The target is a LytTR family transcriptional regulator from Tenacibaculum, with the sequence: MEVSIDKNEITITNTRRSYYELNLGYKIIELNFGQLLSFRKKILTHSSNSNIEYLLHHDNFVLVFAADNKHLLYLDVPQLLRLRKVLLSVFEHTTVV

The starting design is an 82-residue minibinder: GFKEFERKYNESVAAFEKIVRDRNENSLDEVIRARLKLVYLAWDLLDKPNYTEADRKLFAKMSDLNDDMTEEIRKLRREQAQ

Here is the predicted structure of the unmutated complex.
Amino acid sequence: MEVSIDKNEITITNTRRSYYELNLGYKIIELNFGQLLSFRKKILTHSSNSNIEYLLHHDNFVLVFAADNKHLLYLDVPQLLRLRKVLLSVFEHTTVV
Amino acid sequence: GFKEFERKYNESVAAFEKIVRDRNENSLDEVIRARLKLVYLAWDLLDKPNYTEADRKLFAKMSDLNDDMTEEIRKLRREQAQ
Repeated sequence: MEVSIDKNEITITNTRRSYYELNLGYKIIELNFGQLLSFRKKILTHSSNSNIEYLLHHDNFVLVFAADNKHLLYLDVPQLLRLRKVLLSVFEHTTVV
Repeated sequence: GFKEFERKYNESVAAFEKIVRDRNENSLDEVIRARLKLVYLAWDLLDKPNYTEADRKLFAKMSDLNDDMTEEIRKLRREQAQ
């Protein structure tokens, strides 16, 4: 198979009461509401402008624990930015205005 | 403090109950906005210094209310699709 652009589709779906499925493409993890909010905080911290600049000049990735440290995630800069966007919108909805 | 979070939670409950009671063409948008406000309140509670058992119990109530609001959003979307 040719080397291709890794186009990870990242989604967060409320699968059942109190539970959310985070699909990273290569991995799917389940988070409850509190775990989701805690994960959001971690991603927003790692994807700040200053942290992104640091990553681009060094290892270009971070390791992030999720779901009360049940999962260790390897996230590169594109994935961090995609996660930031998805997490900012998971409870936000464009109103009909 | 805890009392302020509890007051705001109670306001969220009252707001949601009013939206459900006073059903109209804007109900879907209103629940979505109310849920977002609740989510930010819940997020702020998780960041509260000196997090106590009372805070944990209040967070559980916020989580349950978010679930109720989410179900109402789904119900309203199903009705719009028919």

The site on the target has a hydrophobic centre formed by Phe33, Leu37 and Phe91. Beside it lie the basic helical residues Arg40 and Lys41, a polar stretch from Asn14 to Tyr20 that includes the loop residues Arg17 and Ser18, and His93 in another loop. The binder meets this surface with its second and third helices.

All structures and binding outcomes here come from computational prediction, and none has been measured experimentally. Each round mutates the template, meaning the best binder so far.

## Round 1: positions 32 and 67

With Ile32 to Trp and Asp67 to Leu, the design is predicted to bind worse. In the template, Ile32 rests against target His93, while Asp67 forms a salt bridge with target Arg17 and hydrogen bonds with target Ser18. A leucine side chain cannot make these polar contacts, but the variant has no reliable pose and neither mutation can be blamed alone.

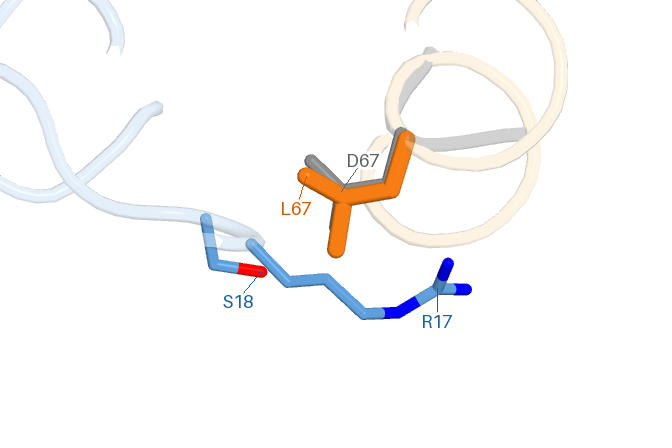
Asp67 to Leu is overlaid on the template's pose, with the old side chain in gray, the new one in orange, and target Arg17 and Ser18 in blue. These views use one predicted model apiece and draw its polar contacts as dashes; the text counts only contacts that most of the models share.

## Round 2: position 39

Val39 to Ile leaves predicted binding essentially unchanged. Either side chain reaches from the second helix to target Phe33 and Phe91, suggesting room for the extra carbon but little benefit from it. Binder Trp43 gains a hydrogen bond to the backbone of target Leu37, without evident effect. Valine is retained.

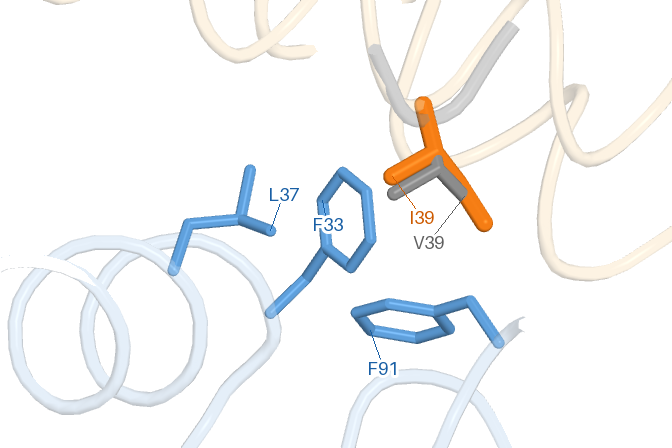
Val39 to Ile is shown with target Phe33, Leu37 and Phe91.

## Round 3: position 59

Phe59 to Tyr is predicted to destabilize the complex severely. Phe59, in the third helix, lies against target Phe33, Gly34 and Leu37. The added hydroxyl may be costly to bury on this nonpolar surface, although the variant cannot be placed with enough confidence to confirm this.

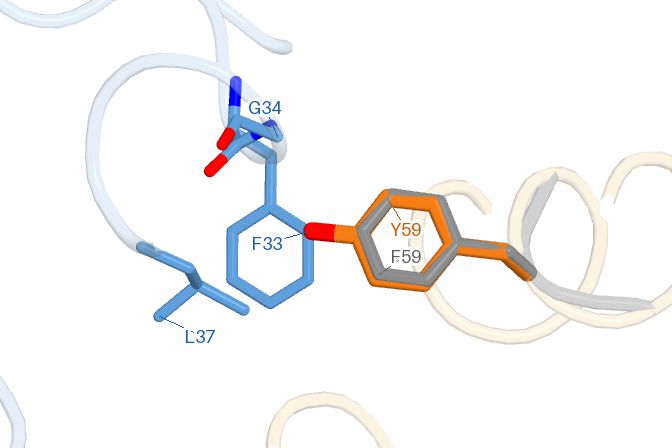
Phe59 to Tyr is overlaid on the template's pose beside target Phe33, Gly34 and Leu37.

## Round 4: positions 67 and 74

After Asp67 to Glu and Arg74 to Tyr, predicted binding is weaker. Glutamate keeps the charge but reaches farther, perhaps too far for the hydrogen bonds to target Ser18. Tyrosine replaces an arginine that bonds to both the side chain and backbone of target Asn14. The pose is uncertain, and either change could be responsible.

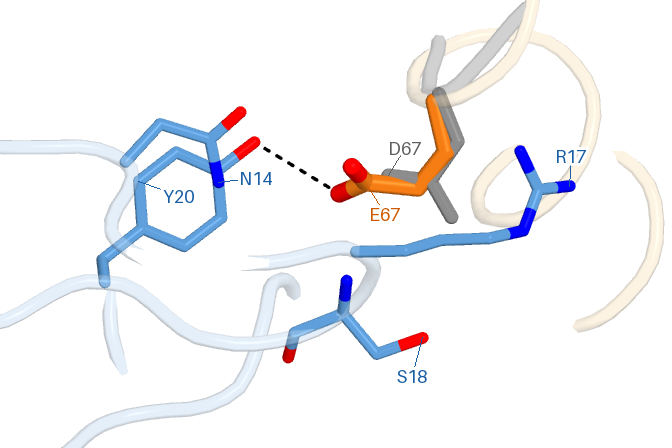
Asp67 to Glu is shown with target Asn14, Arg17, Ser18 and Tyr20.

## Round 5: position 67

Asp67 to Thr, made alone, gives much weaker predicted binding. No dependable pose emerges to compare with the aspartate's contacts at target Arg17 and Ser18. Threonine branches close to the backbone, so it may crowd this loop while failing to reproduce the hydrogen bonds.

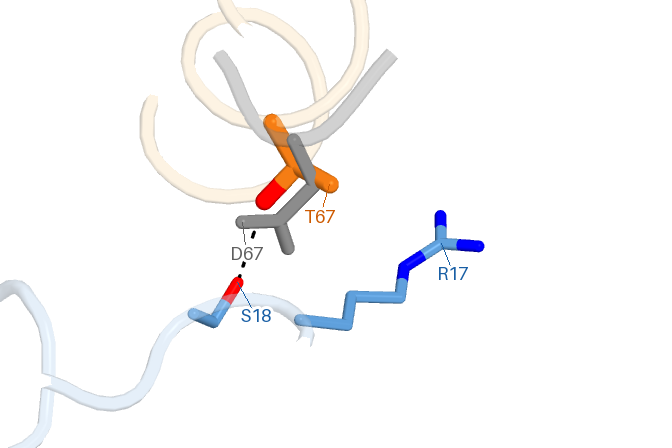
Asp67 to Thr appears beside target Arg17 and Ser18.

## Round 6: positions 47 and 66

The modelled interface deteriorates sharply with Asp47 to Ser and Asn66 to Phe. In the template, Asp47 pairs with target Lys41, and Asn66 hydrogen bonds to target Tyr20 while touching target Phe33. Serine lacks the charge and phenylalanine the amide. Their effects cannot be separated, and the variant's placement is unresolved.

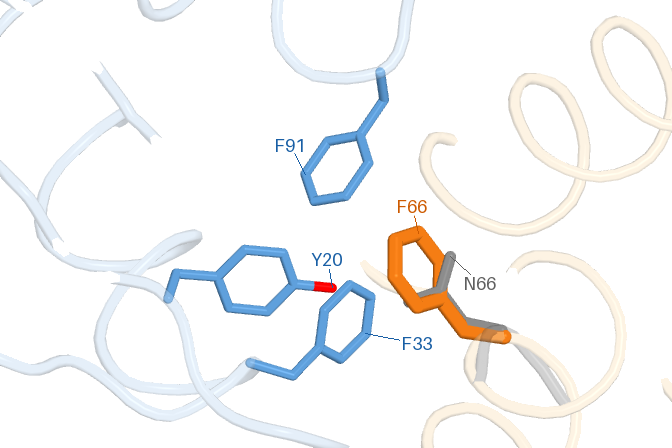
Asn66 to Phe is overlaid on the template's pose near target Tyr20, Phe33 and Phe91.

## Round 7: position 67

The Asp67 to Trp variant is predicted to bind far worse. Its contacts cannot be assigned reliably, but a large indole is plausibly hard to fit where the third helix meets target Arg17 and Ser18. As with threonine, the result suggests limited room.

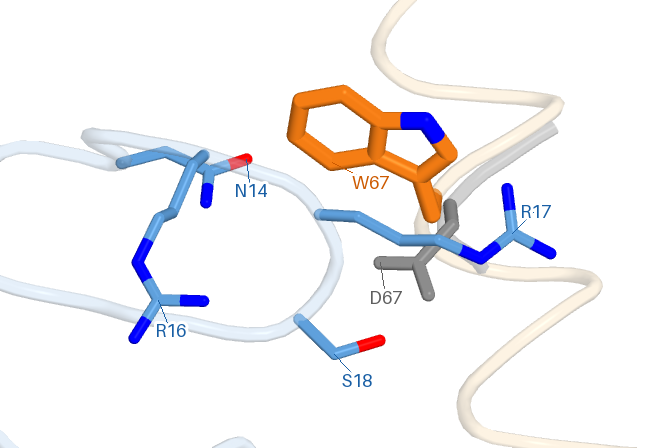
Asp67 to Trp is shown with target Asn14, Arg16, Arg17 and Ser18.

## Round 8: positions 59 and 67

Together, Phe59 to Asp and Asp67 to Ser are predicted to destabilize the complex greatly. The first puts a charge where a ring covered target Phe33, Gly34 and Leu37, and the second removes the carboxylate facing the target loop. Lost hydrophobic packing is a plausible cause, but there is no trustworthy pose and serine is not tested alone. The starting design remains the template.

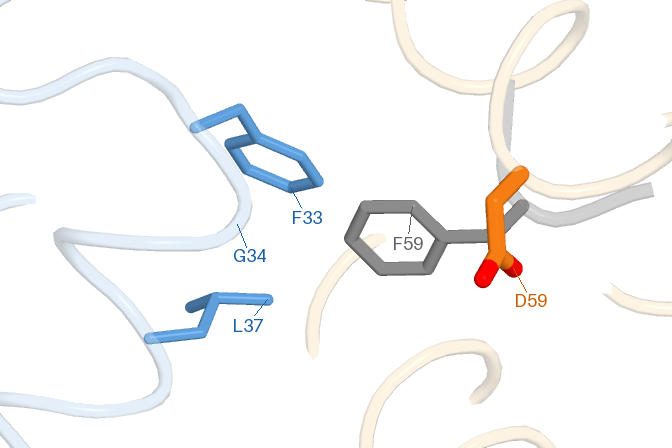
Phe59 to Asp is overlaid on the template's pose with target Phe33, Gly34 and Leu37.

## Round 9: position 43

With Trp43 to Asp, predicted binding is much stronger. The tryptophan, in the second helix, lies along target Arg40, Lys41 and Leu44. Aspartate exchanges that packing for a salt bridge and a backbone hydrogen bond with target Lys41. This basic edge of the site appears better served by a complementary charge than by a large aromatic surface. The variant becomes the template.

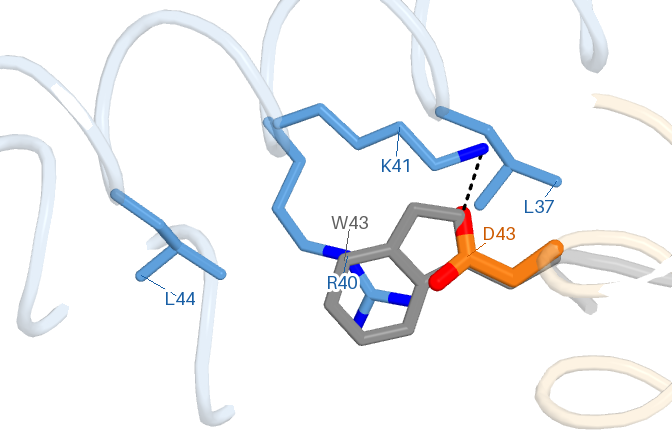
Trp43 to Asp is shown with target Leu37, Arg40, Lys41 and Leu44.

## Round 10: position 66

Asn66 to Ala makes the modelled interface deteriorate markedly. Alanine keeps neither the hydrogen bond to target Tyr20 nor the packing against target Phe33. The neighbouring binder residue, Asp67, also loses its bond to the backbone of target Ser18, which suggests that Asn66 helps seat this part of the helix.

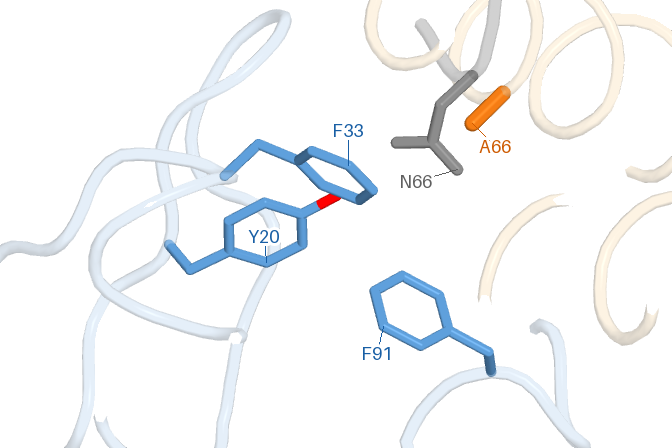
Asn66 to Ala appears with target Tyr20, Phe33 and Phe91.

## Round 11: positions 67 and 71

Carrying Asp67 to Trp and Glu71 to Leu, the design is predicted to bind far worse. Trp67 touches target Asn14, Arg16 and Arg17 but lacks the hydrogen bonds to target Ser18. Leu71 gives up the salt bridge that Glu71 makes with target Arg17 in this template. Binder Asp64 and Asp68 also lose bonds to that arginine, and binder Arg74 loses a hydrogen bond to target Asn14. The new packing seems a poor substitute for this polar network.

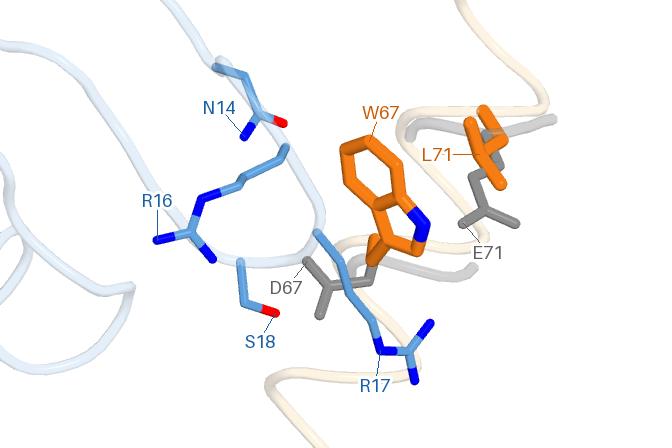
Asp67 to Trp and Glu71 to Leu are shown with target Asn14, Arg16, Arg17 and Ser18.

## Round 12: position 71

Glu71 to Tyr weakens predicted binding. The salt bridge to target Arg17 disappears, and tyrosine finds no lasting contact in its place. The acid therefore seems useful even though binder Asp68 engages the same arginine.

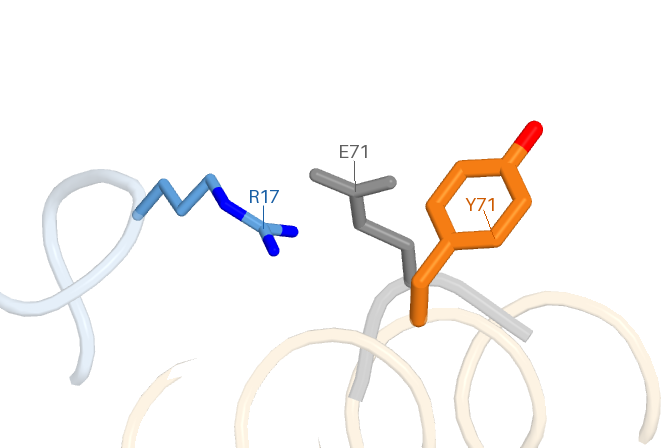
Glu71 to Tyr is drawn beside target Arg17.

## Round 13: positions 66 and 77

Asn66 to Leu with Arg77 to Thr is predicted to destabilize the complex substantially. Leucine resembles asparagine in size but cannot hydrogen bond to target Tyr20, and threonine shortens a side chain that rests on target His93. The result agrees with a need for the amide at position 66, though the second mutation and an unsettled pose leave the cause open.

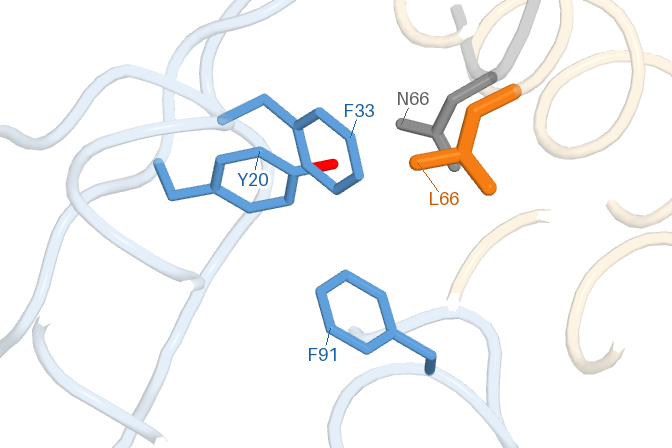
Asn66 to Leu is shown with target Tyr20, Phe33 and Phe91.

## Round 14: positions 67 and 77

With Asp67 to Gly and Arg77 to Glu, the modelled interface improves. Gly67 bonds to target Ser18 through its backbone, and binder Ser63 and Asn66 gain hydrogen bonds to the same serine. Glu77 keeps the packing against target His93 and adds a hydrogen bond to it. Elsewhere, binder Glu71 gains packing against target Arg17, while binder Leu36 loses contact with target Glu92.

Glycine usually costs a helix some stability, but here the absence of a side chain may let the target loop settle closer. Neither mutation can be credited separately, and both enter the template.

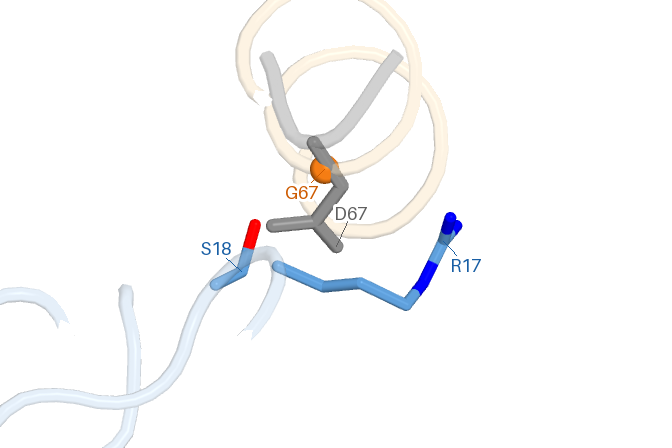
Asp67 to Gly appears with target Arg17 and Ser18.

## Round 15: positions 43 and 68

Asp43 to Glu and Asp68 to Tyr yield a design that is predicted to bind worse. The longer acid at position 43 switches its salt bridge from target Lys41 to target Arg40 and touches target Leu37. Tyr68 lies against target Arg17 without the former charge pairing, and binder Asp64 loses its backbone bond to that residue. Either rearrangement could account for the decline.

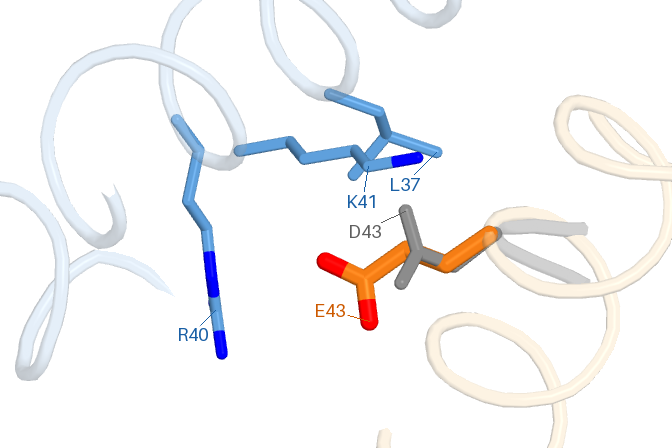
Asp43 to Glu is shown with target Leu37, Arg40 and Lys41.

## Round 16: positions 66 and 67

Following Asn66 to Ala and Gly67 to Asn, predicted binding is far weaker. Alanine removes an amide that now bonds to both Ser18 and Tyr20 of the target, while asparagine returns a side chain to the space beside the loop. The pose is unreliable. Round 10 suggests that the alanine could explain the loss, so little can be concluded about Asn67.

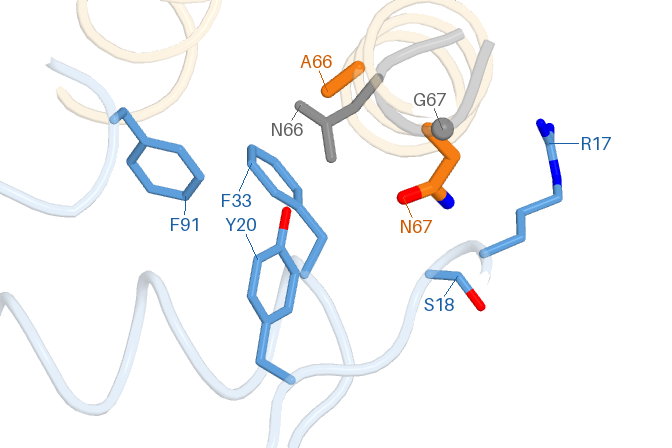
Asn66 to Ala and Gly67 to Asn are shown with target Arg17, Ser18, Tyr20, Phe33 and Phe91.

## Round 17: position 64

The Asp64 to Glu variant is predicted to bind about as well as the template. It preserves the backbone hydrogen bond to target Arg17 and adds a salt bridge. The contacts do not explain why this brings no gain, although that arginine already has an acidic partner in binder Asp68. The template keeps Asp64.

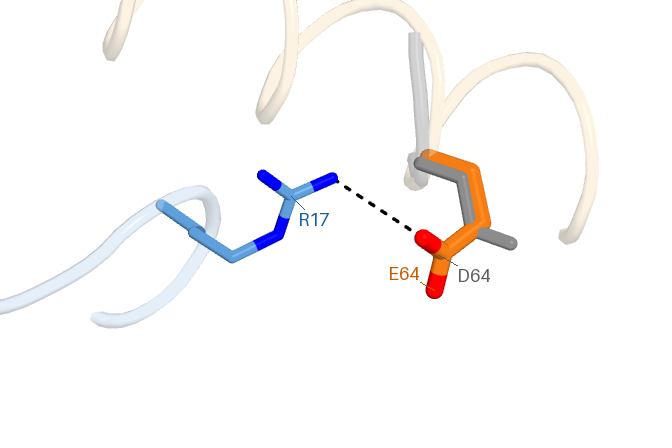
Asp64 to Glu is drawn with target Arg17.

## Round 18: positions 36 and 42

Leu36 to Val and Ala42 to Arg cause the modelled interface to deteriorate severely. In the template, Leu36 only grazes target Phe91, whereas Ala42 sits against target Phe33. A long, charged arginine probably fits poorly in this hydrophobic centre, but the variant has no well-defined pose and a contribution from valine cannot be excluded.

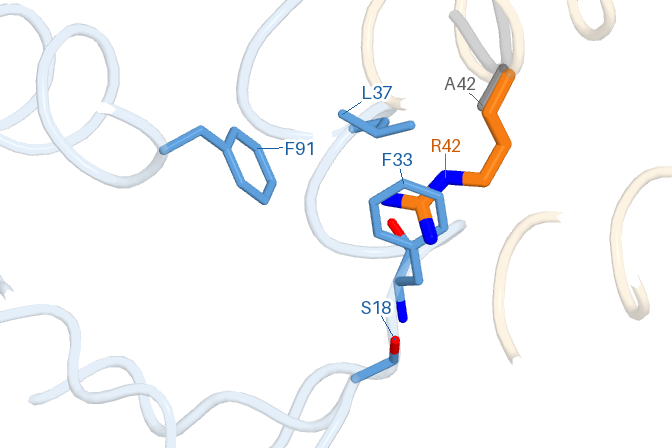
Ala42 to Arg is overlaid on the template's pose with target Ser18, Phe33, Leu37 and Phe91.

## The resulting design and the target's preferences

The best design is the template from round 14, which carries Trp43 to Asp, Asp67 to Gly and Arg77 to Glu and is predicted to bind far better than the starting design. Its sequence is: GFKEFERKYNESVAAFEKIVRDRNENSLDEVIRARLKLVYLADDLLDKPNYTEADRKLFAKMSDLNGDMTEEIRKLEREQAQ

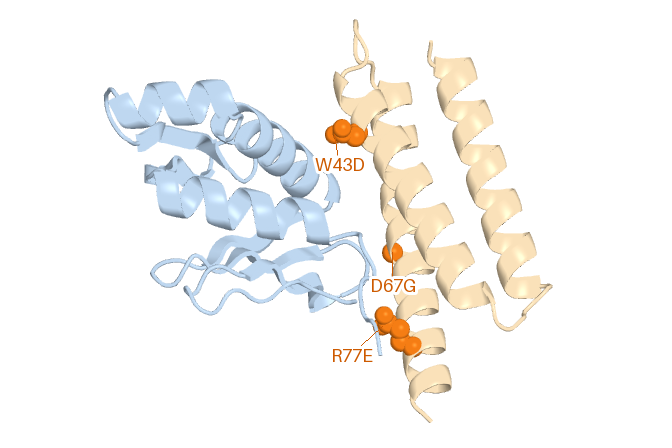
The whole final complex is shown with the target in pale blue, the binder in pale orange and the side chains that differ from the start as orange spheres.

The predictions favor a closely fitted nonpolar surface over target Phe33, Leu37 and Phe91, supplied by binder Val39, Ala42, Leu46 and Phe59. Isoleucine is tolerated at position 39. Polar additions at 59 are best avoided, as probably is a large charged residue at 42.

Around this centre, they favor acids facing the target's basic residues: binder Asp43 and Asp47 at target Lys41, and binder Asp68 and Glu71 near target Arg17. Aspartate in place of tryptophan at 43 is the clearest individual gain, whereas a further salt bridge from position 64 adds nothing apparent.

Along the target's polar stretch, the preferred binder keeps Asn66 to bond with target Ser18 and Tyr20, and Arg74 to bond with target Asn14. Every variant that replaces Asn66 is predicted to bind far worse. Position 67 accommodates aspartate and fares best as glycine, a preference seen only together with binder Glu77 at target His93. Branched or bulky side chains at 67 are disfavored, probably because the helix must lie close to the target loop.